Scientist: The target is a bacterial DUF1801 domain-containing protein: MVSVDEYLAGTSAPNREALERIRRVIKQSLPDAIEQMSYGIPGFKYQGKYLCGYAAFKNHLSFFPASNAIAELHDELAGYKLSKGTIQFTLDNQIPEPLLVKLLAVRRSEIESKK

The starting antibody Fv, numbered sequentially along each chain, is: VH: QVQLPESGPRLVKPSETLSLTCSVSGESVDSFGLIWTWIRQHPGKGLEWIGNILFGGITYYSPSLKTRLTISIDTSKNQFYLRLNSATAADTAVYYCARRRFDDDDDDDDDDYKVVWGQGTTVTVSS VL: DIVMTQSPLSLPVTPGEPASISCRSSQSLLYSDGINKLDWYLQKPGQSPQLLIYLASKRASGVPDRFSGSGSGTYFTLKISRVEAEDVGVYYCMQNYDTPFTFGQGTKVEIK

Folding the sequences together gives this model.
């Protein structure tokens, strides 16, 4: 099983830097979240539930904040290619830290409201 | 209700490519938290996992097949595919597509959506 | 690869009586979040497999409560409290802990 550090080491330097930024924002925003690989995607769990994931692909990167977080913040995500549970971005148009924090907050609140 | 009919040629000649399509209805193939899977069952044998493709496009392949195997998604057609190059008689099996949700999905209260199987399609690799 | 070993491989049953199937894994299926990555499937004659139990102990929707799963780590059990004629088929355990995901050999349950 590949660790998060091993996954990131295997990505190109620019992609790695972009994903490491997201990783740091998550750690700072939710220090109680548990970092792990899930189905080959690096990410975090919070209180035993999926919080988010992130990954690099051939021609883009993605952040996976769950469908409800995307739906609630849809207007602020107008500049990104979206699908259910996925925000696609590029190195030239990364997701700003304040928006990442908002996406995390929506998912955190959703997790905490479900017992 | 989610349905996953498999389709493709039932007879494949040795050395040719085995190609199957799973047509998904009732939900989008790019939906968050979904894992799209191919499983096969050789005549008179048990189940063998072949590989999967995650909603984000990451693939995992059985090590014994990975040099010949491609699994892909087409979101515009709402389908995912199996391609197995250089077919041999050992590839004769019933092929199933299946869909699994991540174990952490919030909606696990509705287990009908946890794992869904297609009906299976028999592929024979023969001269 | 994680090897899954089922016992028994053949299980003749009398309707109304209990039945039990065991599944051993060659390594622990207990994930870091405390969850066991173990499923049980039933393949009835002529049908696709169907999910009975996931995460070792959770019943899938529509599965009668006479089916229960238990166990942790490397040893898991599926129990049927009172077997019915419709319960015939081949039962498989499957680990989804690590790739390649693997199934047990199957347990054929049939009416004696």
């Amino acid at each position: 099983m590949v660790s998060v550090d091993e996954y990131l080491a295997g990505t190109s330097a620019p992609n790695r830097e972009a994903l490491e930024r997201i990783r740091r924002v998550i750690k700072q925003s939710l220090p109680d979240a548990i970092e792990q690989m899930s189905y080959g995607i690096p990410g975090f769990k919070y209180q035993g539930k999926y919080l988010c994931g992130y990954a690099a692909f051939k021609n883009h990167l993605s952040f996976f904040p769950a469908s409800n977080a995307i739906a609630e913040l849809h207007d602020e995500l107008a500049g990104y290619k979206l699908s259910k549970g996925t925000i696609q971005f590029t190195l030239d148009n990364q997701i700003p830290e304040p928006l990442l924090v908002k996406l995390l907050a929506v998912r955190r609140s959703e997790i905490e409201s479900k017992k | 209700q989610v349905q996953l009919p498999e389709s493709g040629p039932r007879l494949v000649k040795p050395s040719e490519t085995l190609s199957l399509t799973c047509s998904v209805s009732g939900e989008s193939v790019d939906s968050f938290g979904l894992i799209w899977t191919w499983i096969r069952q050789h005549p008179g044998k048990g189940l063998e996992w072949i590989g999967n493709i995650l909603f984000g496009g990451i693939t995992y392949y059985s090590p014994s097949l990975k040099t010949r195997l491609t699994i892909s998604i087409d979101t515009s057609k709402n389908q995912f595919y199996l391609r197995l190059n250089s077919a041999t008689a050992a590839d004769t099996a019933v092929y199933y597509c299946a869909r699994r949700r991540f174990d952490d999905d919030d909606d696990d209260d509705d287990d009908d959506y946890k794992v869904v199987w297609g009906q299976g399609t028999t592929v024979t690799v023969s001269s | 690869d994680i090897v899954m070993t089922q016992s028994p491989l053949s299980l003749p049953v009398t309707p109304g009586e209990p039945a039990s199937i065991s599944c051993r894994s060659s390594q622990s299926l207990l994930y870091s979040d405390g969850i066991n990555k173990l499923d049980w499937y039933l393949q009835k004659p002529g049908q696709s497999p169907q999910l009975l139990i996931y995460l070792a102990s959770k019943r899938a929707s529509g599965v009668p409560d006479r089916f229960s799963g238990s166990g942790s780590g490397t040893y898991f059990t599926l129990k049927i409290s009172r077997v019915e004629a419709e319960d015939v088929g081949v039962y498989y355990c499957m680990q989804n802990y690590d790739t390649p995901f693997t199934f047990g050999q199957g347990t054929k349950v049939e009416i004696k």

Every structure and outcome here is computed rather than measured.

The first design swaps F to M at VH position 32, where the ring lies against target Y50, A66 and G85 and the backbone hydrogen-bonds to K84. Does binding get worse or better?

Colleague: Worse, the prediction says, so F32 stays. The methionine cannot be placed reliably, leaving no contacts to explain the loss.

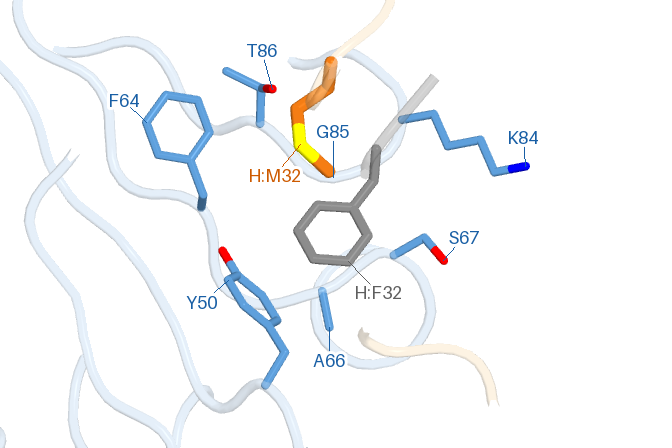
VH F32 (gray) to M (orange), with target residues including Y50, A66 and G85 in blue. In every panel, a dashed line is a polar contact in that particular model; the description keeps to bonds found in a majority of the models.

Scientist: VH D106 only grazes target K49. What does D to E at position 106 do?

Colleague: Nothing notable; predicted binding holds steady. The longer glutamate finds no lasting contact, and the starting design remains the parent.

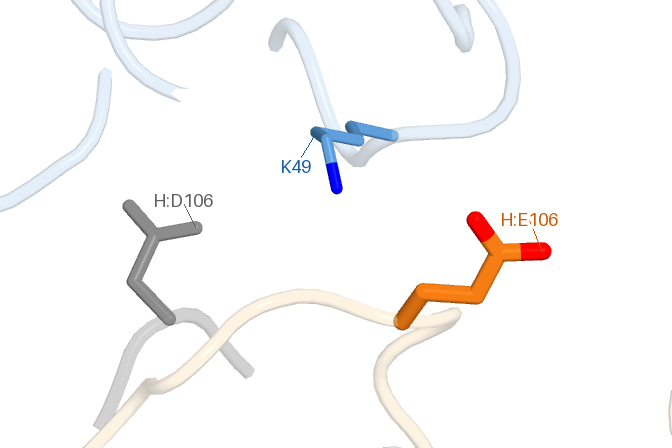
VH D106 to E near target K49, with the old binder overlaid on the new pose.

Scientist: VL N96 has no stable contact with the target. Is N to H at position 96 an upgrade?

Colleague: Yes, a predicted upgrade, and it becomes the parent. Histidine hydrogen-bonds to target Y39, probably because its ring reaches farther than asparagine.

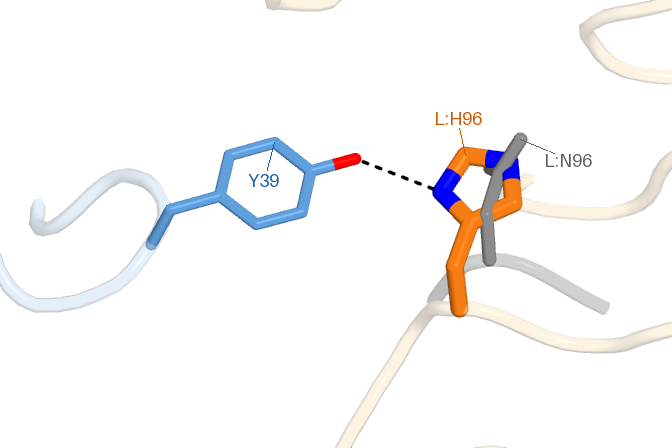
VL N96 to H beside target Y39.

Scientist: VL Y31 rests on target M1 and Q36 and hydrogen-bonds to the M37 backbone. Would Y to L at position 31 be a gain or a loss?

Colleague: A computed gain, carried forward. Leucine only brushes those residues, but VH F32 and F102 pick up packing against target A66 and Y50, while some other contacts disappear. Perhaps the smaller side chain lets the antibody settle differently.

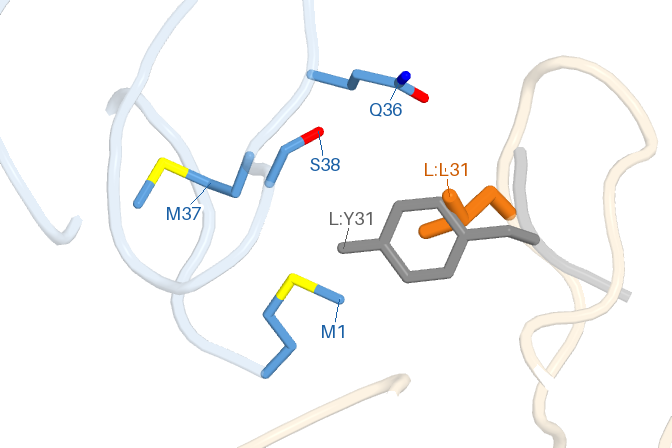
VL Y31 to L near target M1, Q36, M37 and S38.

Scientist: VL K37 sits near target K45, another positive charge. K to R at position 37: keep or toss?

Colleague: Keep; predicted binding improves greatly. The like charges remain neighbors, while VL L31 and D33 gain contacts with target Q36. Arginine may help position their loop, though its own contacts don't explain the gain.

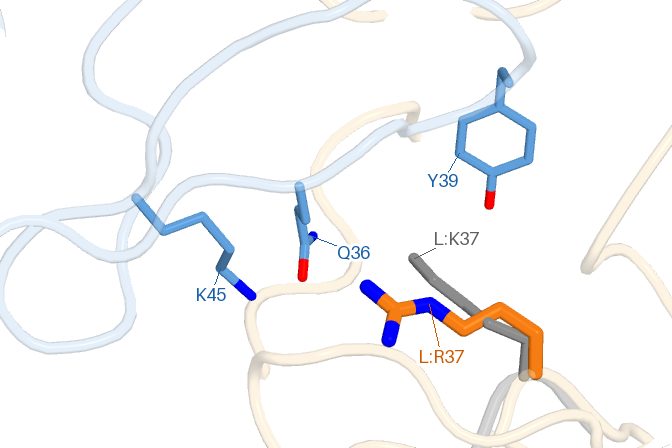
VL K37 to R near target Q36, Y39 and K45.

Scientist: Next come two VH swaps, S to T at position 31 and Y to H at position 60. S31 has no settled contact; Y60 leans on target Y39 and hydrogen-bonds to its backbone. Worse or better?

Colleague: Better, by the prediction, and both join the parent. T31 still has no steady partner, H60 preserves both interactions, and VH D105 now forms a salt bridge with target K49. That bridge may help, but neither swap can be credited alone.

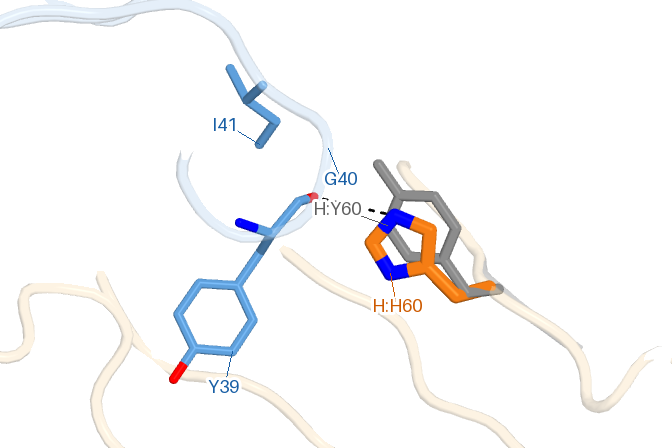
VH Y60 to H beside target Y39, G40 and I41.

Scientist: VH L54 skims target Y39 and I41, and VL F101 presses against Y39. What do L to V at VH position 54 and F to N at VL position 101 do together?

Colleague: They weaken predicted binding sharply, so neither stays. Valine packs against target Y39, but N101 loses hold, and the salt bridge from VH D30 to target K84 disappears. Removing a ring beside Y39 is a plausible cause, though the pairing leaves that open.

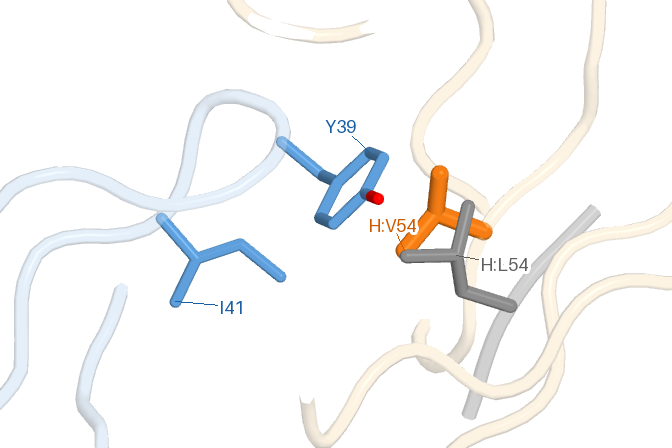
VH L54 to V near target Y39 and I41.

Scientist: VL Y97 lies against target M1. Is Y to F at position 97 an upgrade?

Colleague: No, it's a predicted sideways move, and the parent stands. Phenylalanine makes the same contact, suggesting the hydroxyl contributes little.

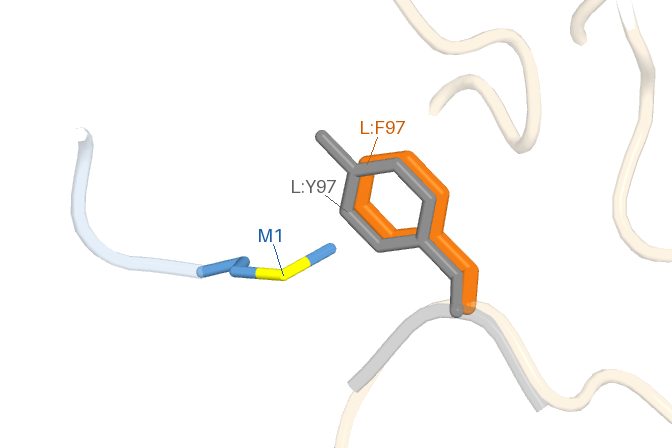
VL Y97 to F beside target M1.

Scientist: VH D30 and D105 form salt bridges with target K84 and K49, respectively. Would D to M at position 30 plus D to Q at position 105 be a gain or a loss?

Colleague: A large predicted loss, so both aspartates stay. M30 merely grazes target K84, and Q105 brushes target Y50. Neutral side chains cannot pair charges with those lysines, which probably matters, although each swap's share is unknown.

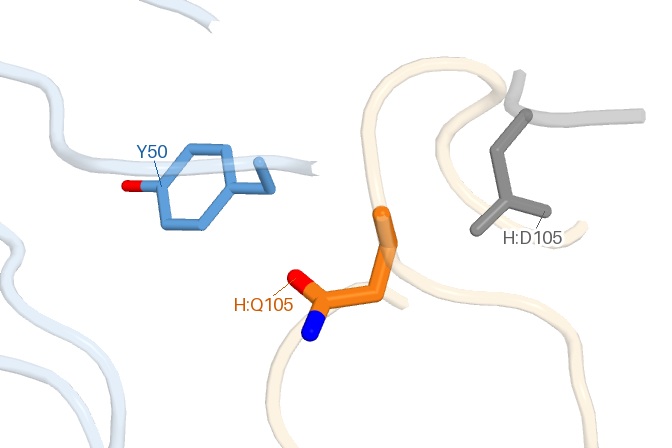
VH D105 to Q near target Y50, with the old binder overlaid on the new pose.

Scientist: VH F102 nestles among target S38, Y39, I41 and Y50. F to Y at position 102: keep or toss?

Colleague: Either; modelled binding is about the same, and the parent keeps F102. Tyrosine retains that packing and adds a hydrogen bond to the target's S38 backbone, which may only repay the cost of taking a hydroxyl out of water.

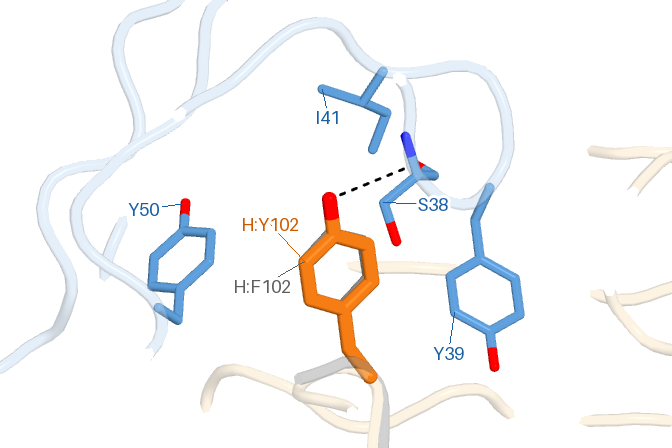
VH F102 to Y among target S38, Y39, I41 and Y50.

Scientist: VL R37 still neighbors the positive target K45. Does binding get worse or better with R to D at position 37?

Colleague: Much worse in the prediction, so arginine stays. Despite its opposite charge, aspartate makes no steady target contact. VH F102 also loses target I41, and VH D104 loses target Y39. Arginine may support the acidic VH loop in a way another acid cannot.

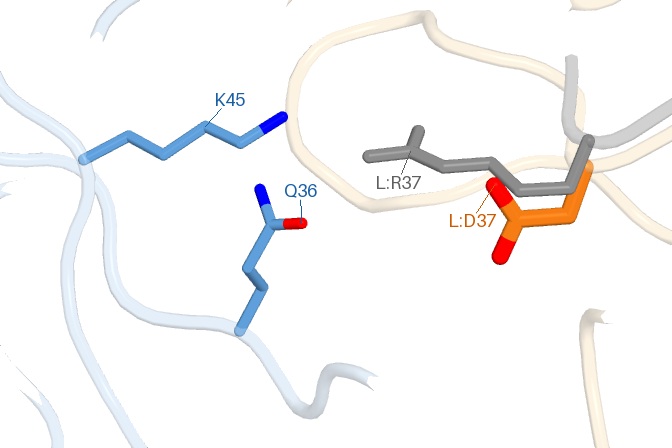
VL R37 to D near target Q36 and K45.

Scientist: VH D104 hydrogen-bonds to target Y39, while VL D33 hydrogen-bonds to target Q36 and forms a salt bridge with K45. Is D to N at VH position 104 with D to Y at VL position 33 an upgrade?

Colleague: No, it's computed as a sideways move, and neither is adopted. N104 has no lasting contact, but Y33 spreads across target I34, K45, Q47 and G48, and VL S32 takes up hydrogen bonding to target Q36. The new contacts may offset the lost ones.

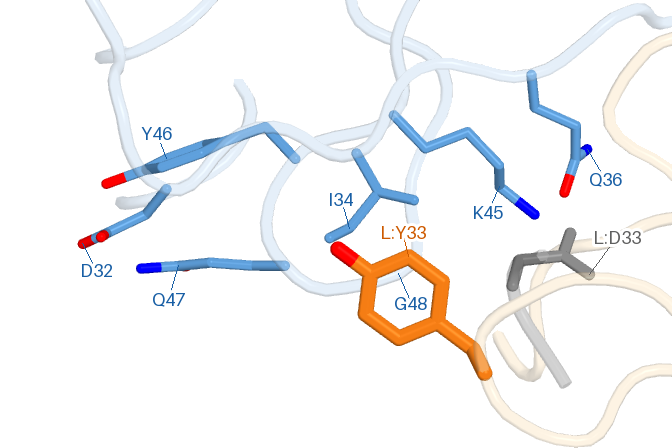
VL D33 to Y among target residues including I34, Q36, K45, Q47 and G48.

Scientist: VH F32 now sits against target Y50, F64, A66 and G85. Would F to S at position 32 be a gain or a loss?

Colleague: A large predicted loss, leaving the parent unchanged. Serine hydrogen-bonds to the target backbone at P65 and G85 but packs only against G85. Since methionine also fares worse, this patch seems to prefer an aromatic ring.

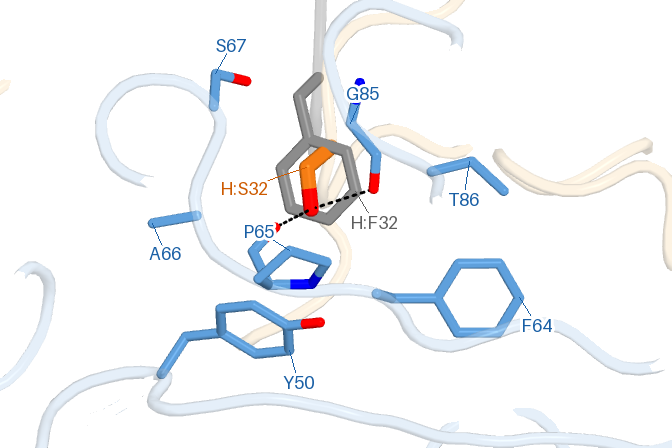
VH F32 to S among target residues including Y50, F64, P65 and G85.

Scientist: VH F55 touches target I41 and F64. F to W at position 55: keep or toss?

Colleague: Toss; predicted binding worsens. Tryptophan holds target F64 but loses I41, and VH F102 and D104 lose their contacts with target I41 and Y39, respectively. The larger ring may disturb the surrounding fit.

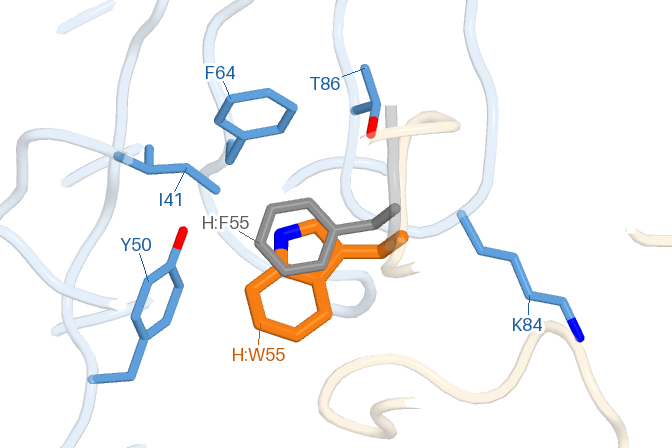
VH F55 to W among target residues including I41, Y50 and F64.

Scientist: Which design comes out best overall?

Colleague: The one carrying VH T31 and H60 with VL L31, R37 and H96. It is predicted to bind far better than the start, with a confidently modelled interface: VH: QVQLPESGPRLVKPSETLSLTCSVSGESVDTFGLIWTWIRQHPGKGLEWIGNILFGGITHYSPSLKTRLTISIDTSKNQFYLRLNSATAADTAVYYCARRRFDDDDDDDDDDYKVVWGQGTTVTVSS VL: DIVMTQSPLSLPVTPGEPASISCRSSQSLLLSDGINRLDWYLQKPGQSPQLLIYLASKRASGVPDRFSGSGSGTYFTLKISRVEAEDVGVYYCMQHYDTPFTFGQGTKVEIK

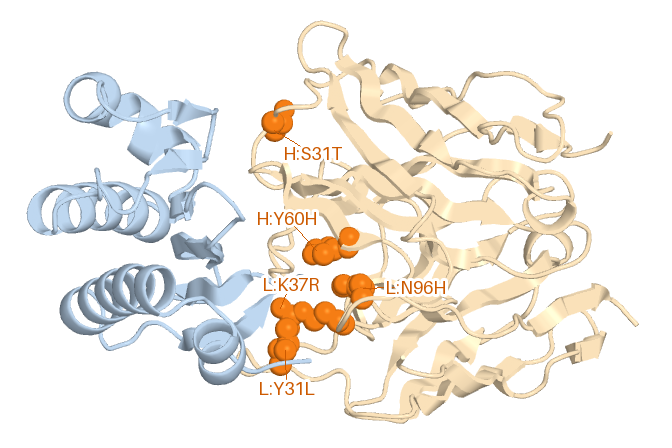
The final complex, with the target pale blue, the binder pale orange and the changed side chains as orange spheres.

Scientist: So what does this target want from a binder?

Colleague: The predictions favor surrounding target Y39 with nonpolar side chains at VH 35, VH 102 and VL 101, plus hydrogen-bond partners such as VH H60 and VL H96. For the patch formed by target I41, Y50 and F64, they favor phenylalanine at VH 32 and 55, alongside VH I58.

They also favor acids facing the target's lysines: VH D30 at K84, and VH D105 and D107 at K49. VL D33 pairs with target K45, though tyrosine is tolerated there in a double swap. In that VL loop, leucine is preferred at 31 and arginine at 37, despite the nearby like charge.

They argue against methionine or serine at VH 32, tryptophan at VH 55 and aspartate at VL 37. The combinations to avoid are neutralizing VH 30 and 105 together, and pairing VH V54 with VL N101.